Mutating a minibinder against MobC

The target is the plasmid mobilization relaxosome protein MobC from Enterobacterales.

Target sequence: MARPTKTESEKLTERVAFRVTLATKNEYELRLAQSGLSKSDFFRECVMTDRTEIIVPAPVTGDMRESLRLLSNIANNCNQIAHALNIANQAGLISDALVETVLSKVSALLETAKSQRK

Starting binder sequence: SPERERLLRNVERAKQVLLEAFINFFYAVMFALLNYSSASKDERKALMKEVGDRHKDFQKAQKEYRKAVREFLAN

In silico complex, binder last:
């Protein structure tokens, strides 16, 4: 498909400024964060789509923050597992307790990772 | 915006690389656990090297994922 663009309308050369109440600012900040859009893109979507309500793509931003949290949890557990295995190897013994602990953690982490592939 | 869409695709690509690195780490750990007790000293060294290498791959992929997310959220 052709890329119809109007160069002037796509350049960010203009500033829009106005004052709002603190409550309005806080609501704006929340909706902007939920949208996953830059300030300019958020404003453009509201104006250019001729809508009275902003459709917040909360799943995009919320999914990304949730993924960061879940994948950071996976990373922390992987570091703990690698560390525990290195220590056990220095002793020349991987205990039954360590095996059980690692298998339990890995099983839970794998399920979390599978949920993130979608 | 085309720029945000490219950054979002980069986040998704980095996420898939990270998840694959996790699965590879998972297999290395499971293989080590299953074979350690019966392994020779040299075999144990190889098992632990594989775990370490996959762990480093995972750490690198995590760094790239976090970088991609930061770039997306900044724009």
């Amino acid at each position: 498909m052709a890329r119809p663009t109007k160069t002037e309308s796509e350049k960010l050369t203009e500033r829009v400024a106005f004052r709002v109440t603190l409550a309005t600012k806080n609501e704006y900040e929340l909706r902007l964060a939920q949208s996953g859009l830059s300030k300019s893109d958020f404003f453009r979507e509201c104006v250019m789509t001729d809508r009275t309500e902003i459709i917040v793509p909360a799943p995009v931003t919320g999914d990304m923050r949730e993924s960061l949290r879940l994948l950071s949890n996976i990373a922390n557990n992987c570091n703990q597992i690698a560390h525990a295995l290195n220590i056990a190897n220095q002793a020349g013994l991987i205990s039954d307790a360590l095996v059980e602990t690692v298998l339990s953690k890995v099983s839970a982490l794998l399920e979390t990772a599978k949920s993130q592939r979608k | 915006s085309p720029e945000r869409e490219r950054l979002l695709r980069n986040v998704e690509r980095a996420k898939q690389v990270l998840l694959e690195a996790f699965i590879n780490f998972f297999y290395a750990v499971m293989f080590a656990l299953l074979n350690y007790s019966s392994a020779s000293k040299d075999e144990r060294k190889a098992l632990m090297k594989e775990v370490g290498d996959r762990h480093k791959d995972f750490q690198k992929a995590q760094k790239e994922y976090r970088k991609a997310v930061r770039e997306f959220l900044a724009n």

All structures and binding effects here come from computation, not measurement.

Design 1 changes the binder's Q to M at position 16 and M to Q at position 48. Predicted affinity falls sharply. In the parent, the best design so far, Q16 grazes target R117 and M48 rests against target L85, N86 and N89. The variant has no reliable pose. A polar amide may cover L85 poorly, but the two mutations cannot be separated.

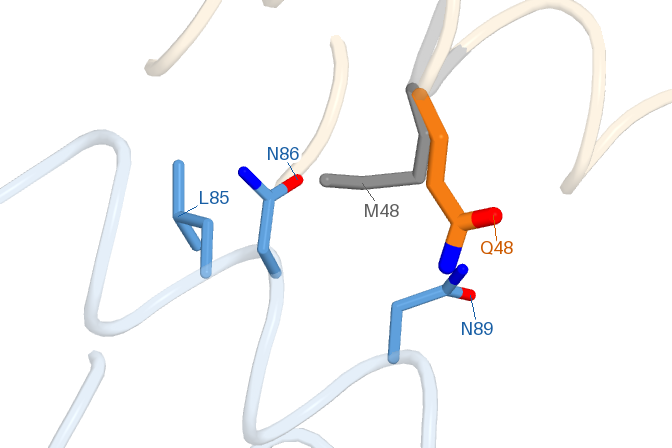
M to Q at position 48, laid onto the parent's pose near target L85, N86 and N89, with the old side chain gray, the new one orange and target residues blue. Throughout, dashed lines are the polar contacts of just the one model drawn; some don't hold up in repeat predictions, and the text doesn't count them.

Following Y to I at position 36 in design 2, predicted binding is greatly reduced. Y36 hydrogen-bonds to target N89 and lies against G92, L93 and I94. Isoleucine has neither the hydroxyl nor the flat ring, which may explain why no dependable pose emerges.

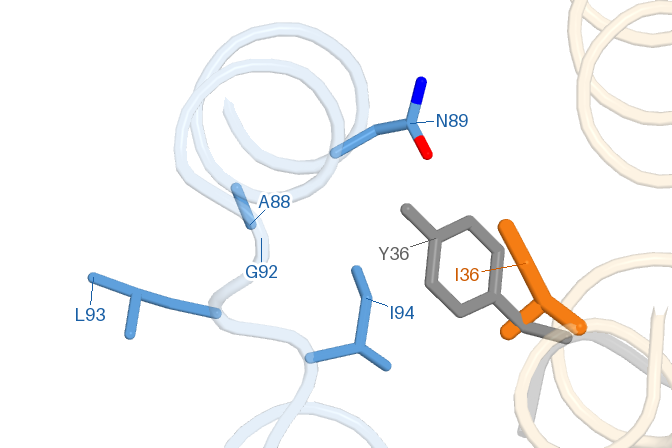
Y to I at position 36, beside target N89, G92, L93 and I94.

With R to I at position 44, design 3 is predicted to bind much worse. R44 donates a hydrogen bond to the target's G92 backbone, whereas I44 only brushes N89. Binder Y36 also loses N89, and binder L33 trades I94 for V99, suggesting that the arginine steadies this end of the interface.

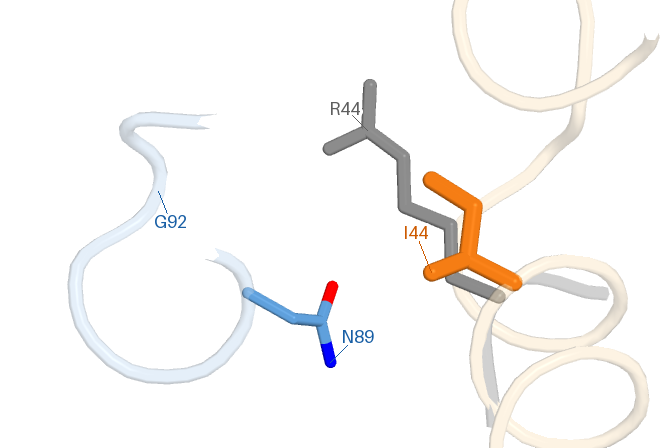
R to I at position 44, beside target N89 and G92.

For design 4, Q to D at position 62, the computed change in binding is an increase. The shorter aspartate largely withdraws from target A75, while binder L73 picks up target T61 and R65. The local contacts do not explain the gain. This design becomes the parent.

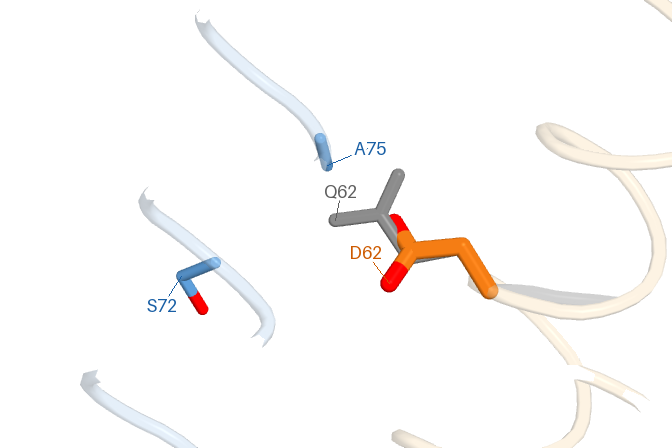
Q to D at position 62, beside target S72 and A75.

Design 5, Y to D at position 27 with M to L at position 48, gives a large loss in predicted affinity. Y27 has no stable target contact in the parent, and M48 touches target L85 and N89. No convincing pose remains. Branched leucine may fit poorly, or aspartate may weaken the first helix.

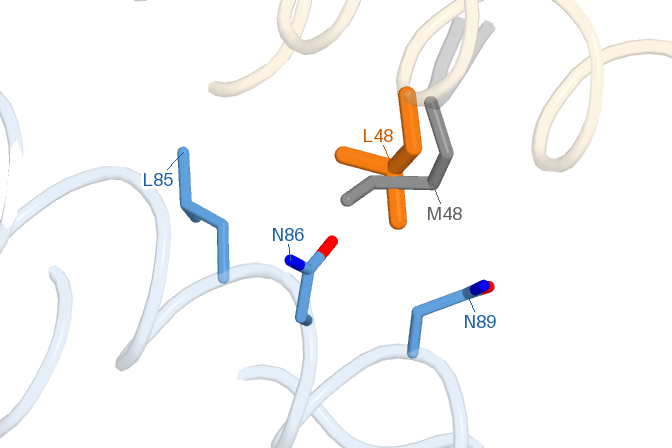
M to L at position 48, beside target L85, N86 and N89.

After R to S at position 44 in design 6, modelled binding is reduced. Serine hydrogen-bonds to target N89 instead of the G92 backbone. As with isoleucine, binder Y36 loses N89 and binder L33 loses I94. Arginine's reach seems to matter as well as its polarity.

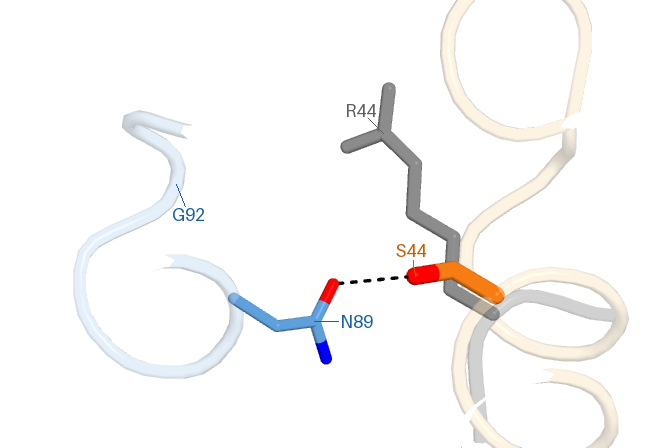
R to S at position 44, beside target N89 and G92.

With L to F at position 33 and R to A at position 66, design 7 is expected to bind far worse. In the parent, L33 nestles against target I94 and V102, and R66 hydrogen-bonds to target S72. The variant cannot be placed reliably. Crowding by the ring, the missing hydrogen bond, or both could be responsible.

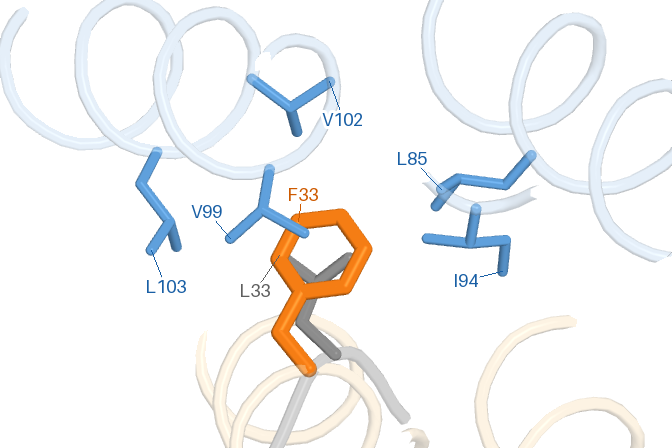
L to F at position 33, among target L85, I94, V99, V102 and L103.

For design 8, K to M at position 15, the predicted change in binding is a steep decrease. K15 lies against target L71 and Q116, but M15 meets P57 in a shifted pose. Binder V11 leaves M64, and binder L19 leaves A113 and Q116. Lysine's charged tip may help set the binder's position.

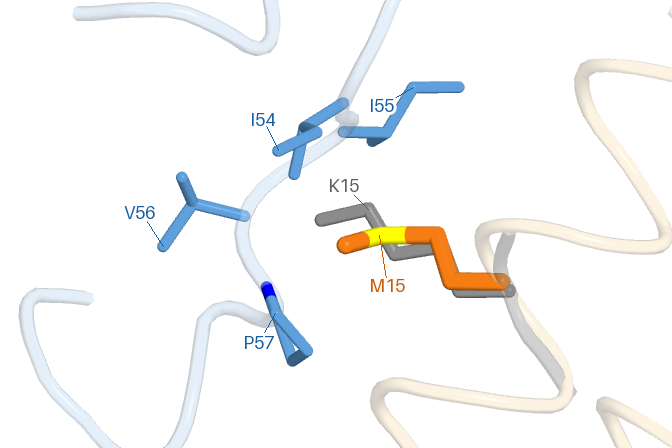
K to M at position 15, with the old binder laid onto the new pose near target I54, I55, V56 and P57.

Design 9, E to R at position 20, leaves predicted affinity about level. E20 only skims target R117, and R20 finds no lasting partner. Charge reversal probably costs little because the position is peripheral in this parent, which is retained.

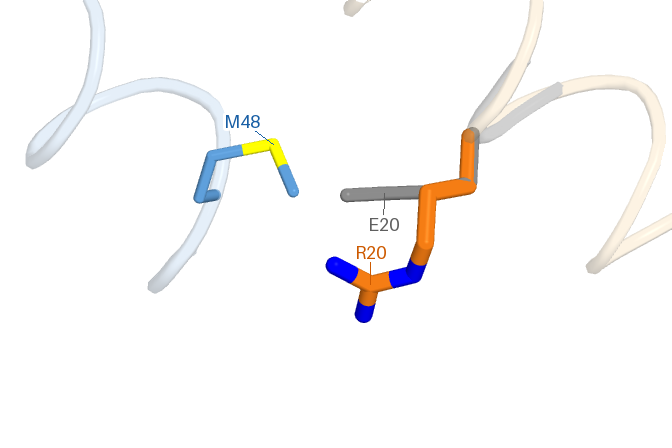
E to R at position 20, with the old binder laid onto the new pose and target M48 drawn.

Following R to A at position 13 and M to L at position 48 in design 10, computed binding is strongly reduced. R13 has no persistent target contact, while M48 meets target L85 and N89. The pose is again unreliable. Every design replacing M48 fares badly, hinting that its flexible, nonpolar chain matters, though each carries a second mutation.

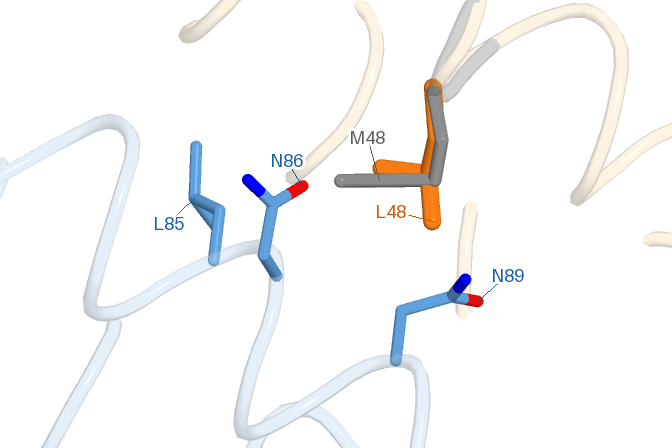
M to L at position 48, laid onto the parent's pose near target L85, N86 and N89.

With Y to W at position 36 and R to A at position 66, design 11 is predicted to bind much worse. The parent's Y36 and R66 hydrogen-bond to target N89 and S72 respectively, and the variant yields no trustworthy pose. Like isoleucine, tryptophan lacks tyrosine's hydroxyl, but losing R66 could equally account for the result.

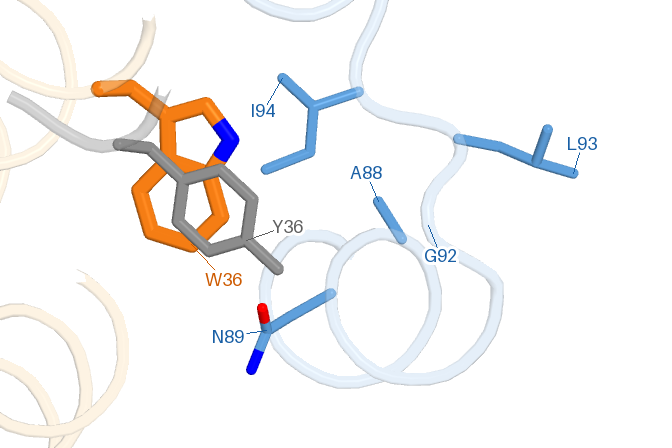
Y to W at position 36, beside target N89, G92, L93 and I94.

For design 12, L to Q at position 18 with F to N at position 26, the modelled change in binding is a large decrease. Q18 still touches target L71, and N26 still touches V106 and L110, but amides probably suit these nonpolar partners poorly. Farther away, binder V11 loses M64, and binder Y36 and R44 both lose G92.

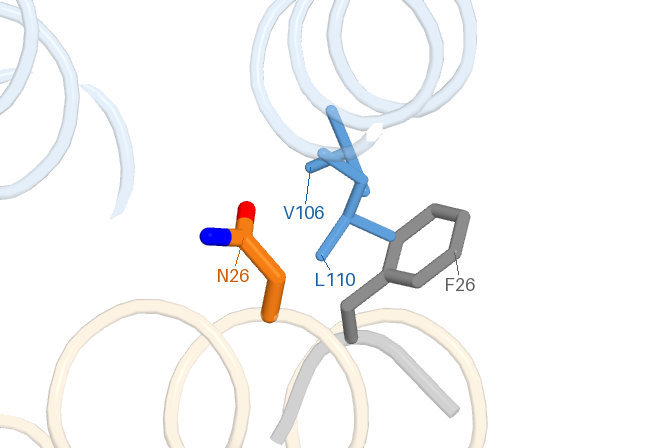
F to N at position 26, beside target V106 and L110.

Design 13, F to M at position 22 with M to D at position 30, gains predicted affinity. F22 contacts target I74, C78, L109, L110 and A113, whereas M22 turns toward L71, I74 and A75. Binder F26 now covers I74, C78 and L109 too, and binder Q16 hydrogen-bonds to the target's K118 backbone. D30 keeps the contact with target L103. Flexible methionine may allow better packing, but neither mutation is tested alone. Both carry forward in the new parent.

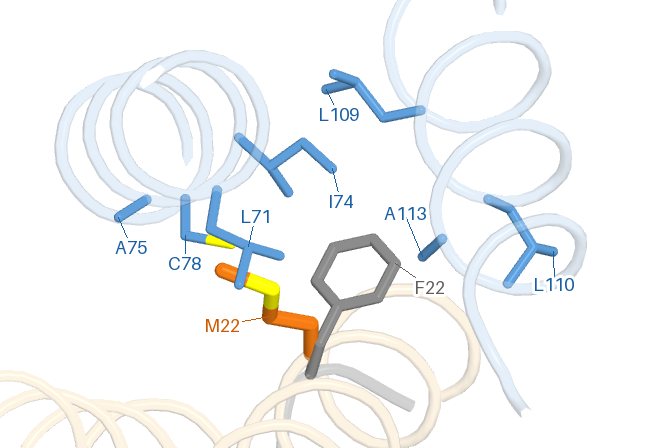
F to M at position 22, among target L71, I74, A75, C78, L109, L110 and A113.

After I to K at position 23 and L to W at position 73 in design 14, predicted binding is reduced. I23 sits against target L110, A113, K114 and R117, while K23 brings a positive charge close to R117. W73 contacts target M64 and R65 instead of V60. Repulsion and lost packing at position 23 are plausible causes, though tryptophan may contribute.

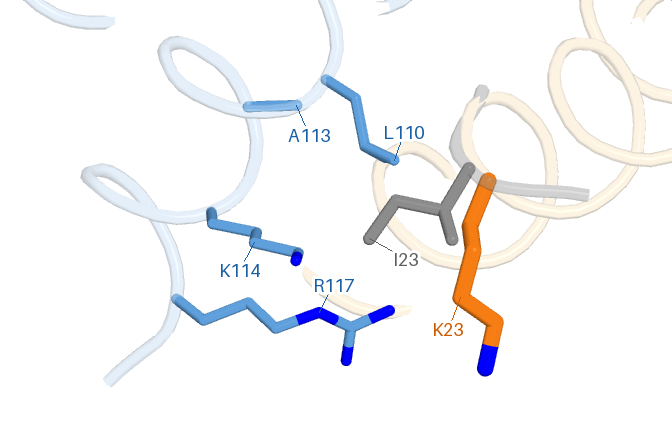
I to K at position 23, beside target L110, A113, K114 and R117.

With D to Q at both positions 30 and 62, design 15 is expected to bind about as well as the parent. Q30 adds target V106 to the L103 contact, and Q62, like D62, scarcely reaches A75. Neither aspartate looks essential here, unless the effects cancel. The parent stays.

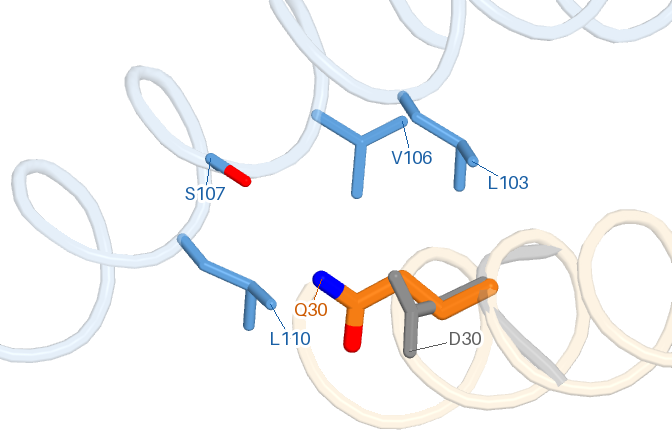
D to Q at position 30, beside target L103, V106, S107 and L110.

For design 16, E to Q at position 20 with F to E at position 26, the computed change in binding is a sharp decrease. In this parent, E20 forms a salt bridge with target R117, and F26 covers I74, C78, V106, L109 and L110. No credible pose survives. Burying a carboxylate in that nonpolar patch is probably costly, and the lost salt bridge may add to it.

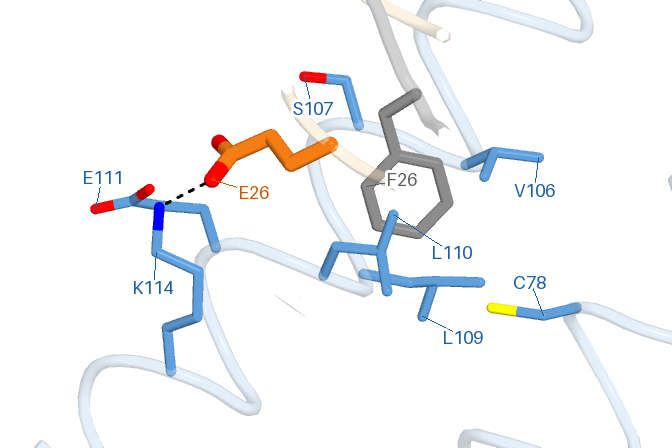
F to E at position 26, near target C78, V106, L109 and L110.

The best overall is design 13, which has a confidently modelled interface and is predicted to bind far better than the start. It carries F to M at position 22, M to D at position 30 and Q to D at position 62.

Final binder sequence: SPERERLLRNVERAKQVLLEAMINFFYAVDFALLNYSSASKDERKALMKEVGDRHKDFQKADKEYRKAVREFLAN

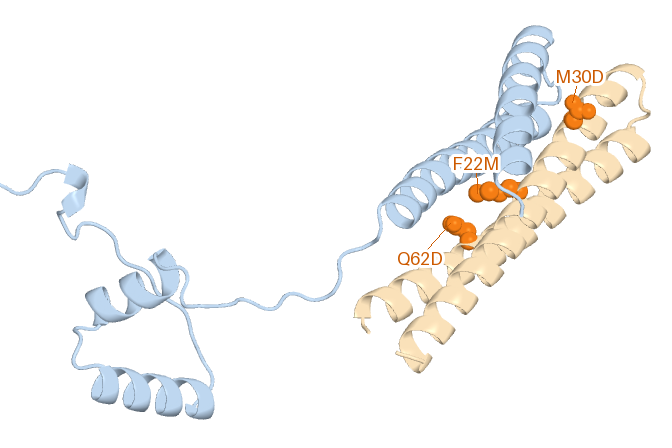
The final complex, with the target pale blue, the binder pale orange and side chains that differ from the start as orange spheres.

The predictions favor a binder that covers MobC's nonpolar helical surface, including L71, I74, C78, L85, V106 and L110. Binder M22, I23, F25, F26, V29 and L33 supply hydrophobic side chains from the first helix, supported by M48, F58 and Y65 from the second. This rests on modelled contacts and paired mutations, since none of these positions is changed alone.

At the edges, single mutations favor keeping a tyrosine at position 36 for target N89, a lysine at 15, which hydrogen-bonds to target S67 in the final model, and an arginine at 44, although its bond to G92 is absent from that model. Positions 30 and 62 accept either aspartate or glutamine when changed together. The predictions argue, with the uncertainty of paired mutations, against polar residues at 26, positive charge at 23 near target R117, larger rings at 33 or 36, and replacing M48 or R66.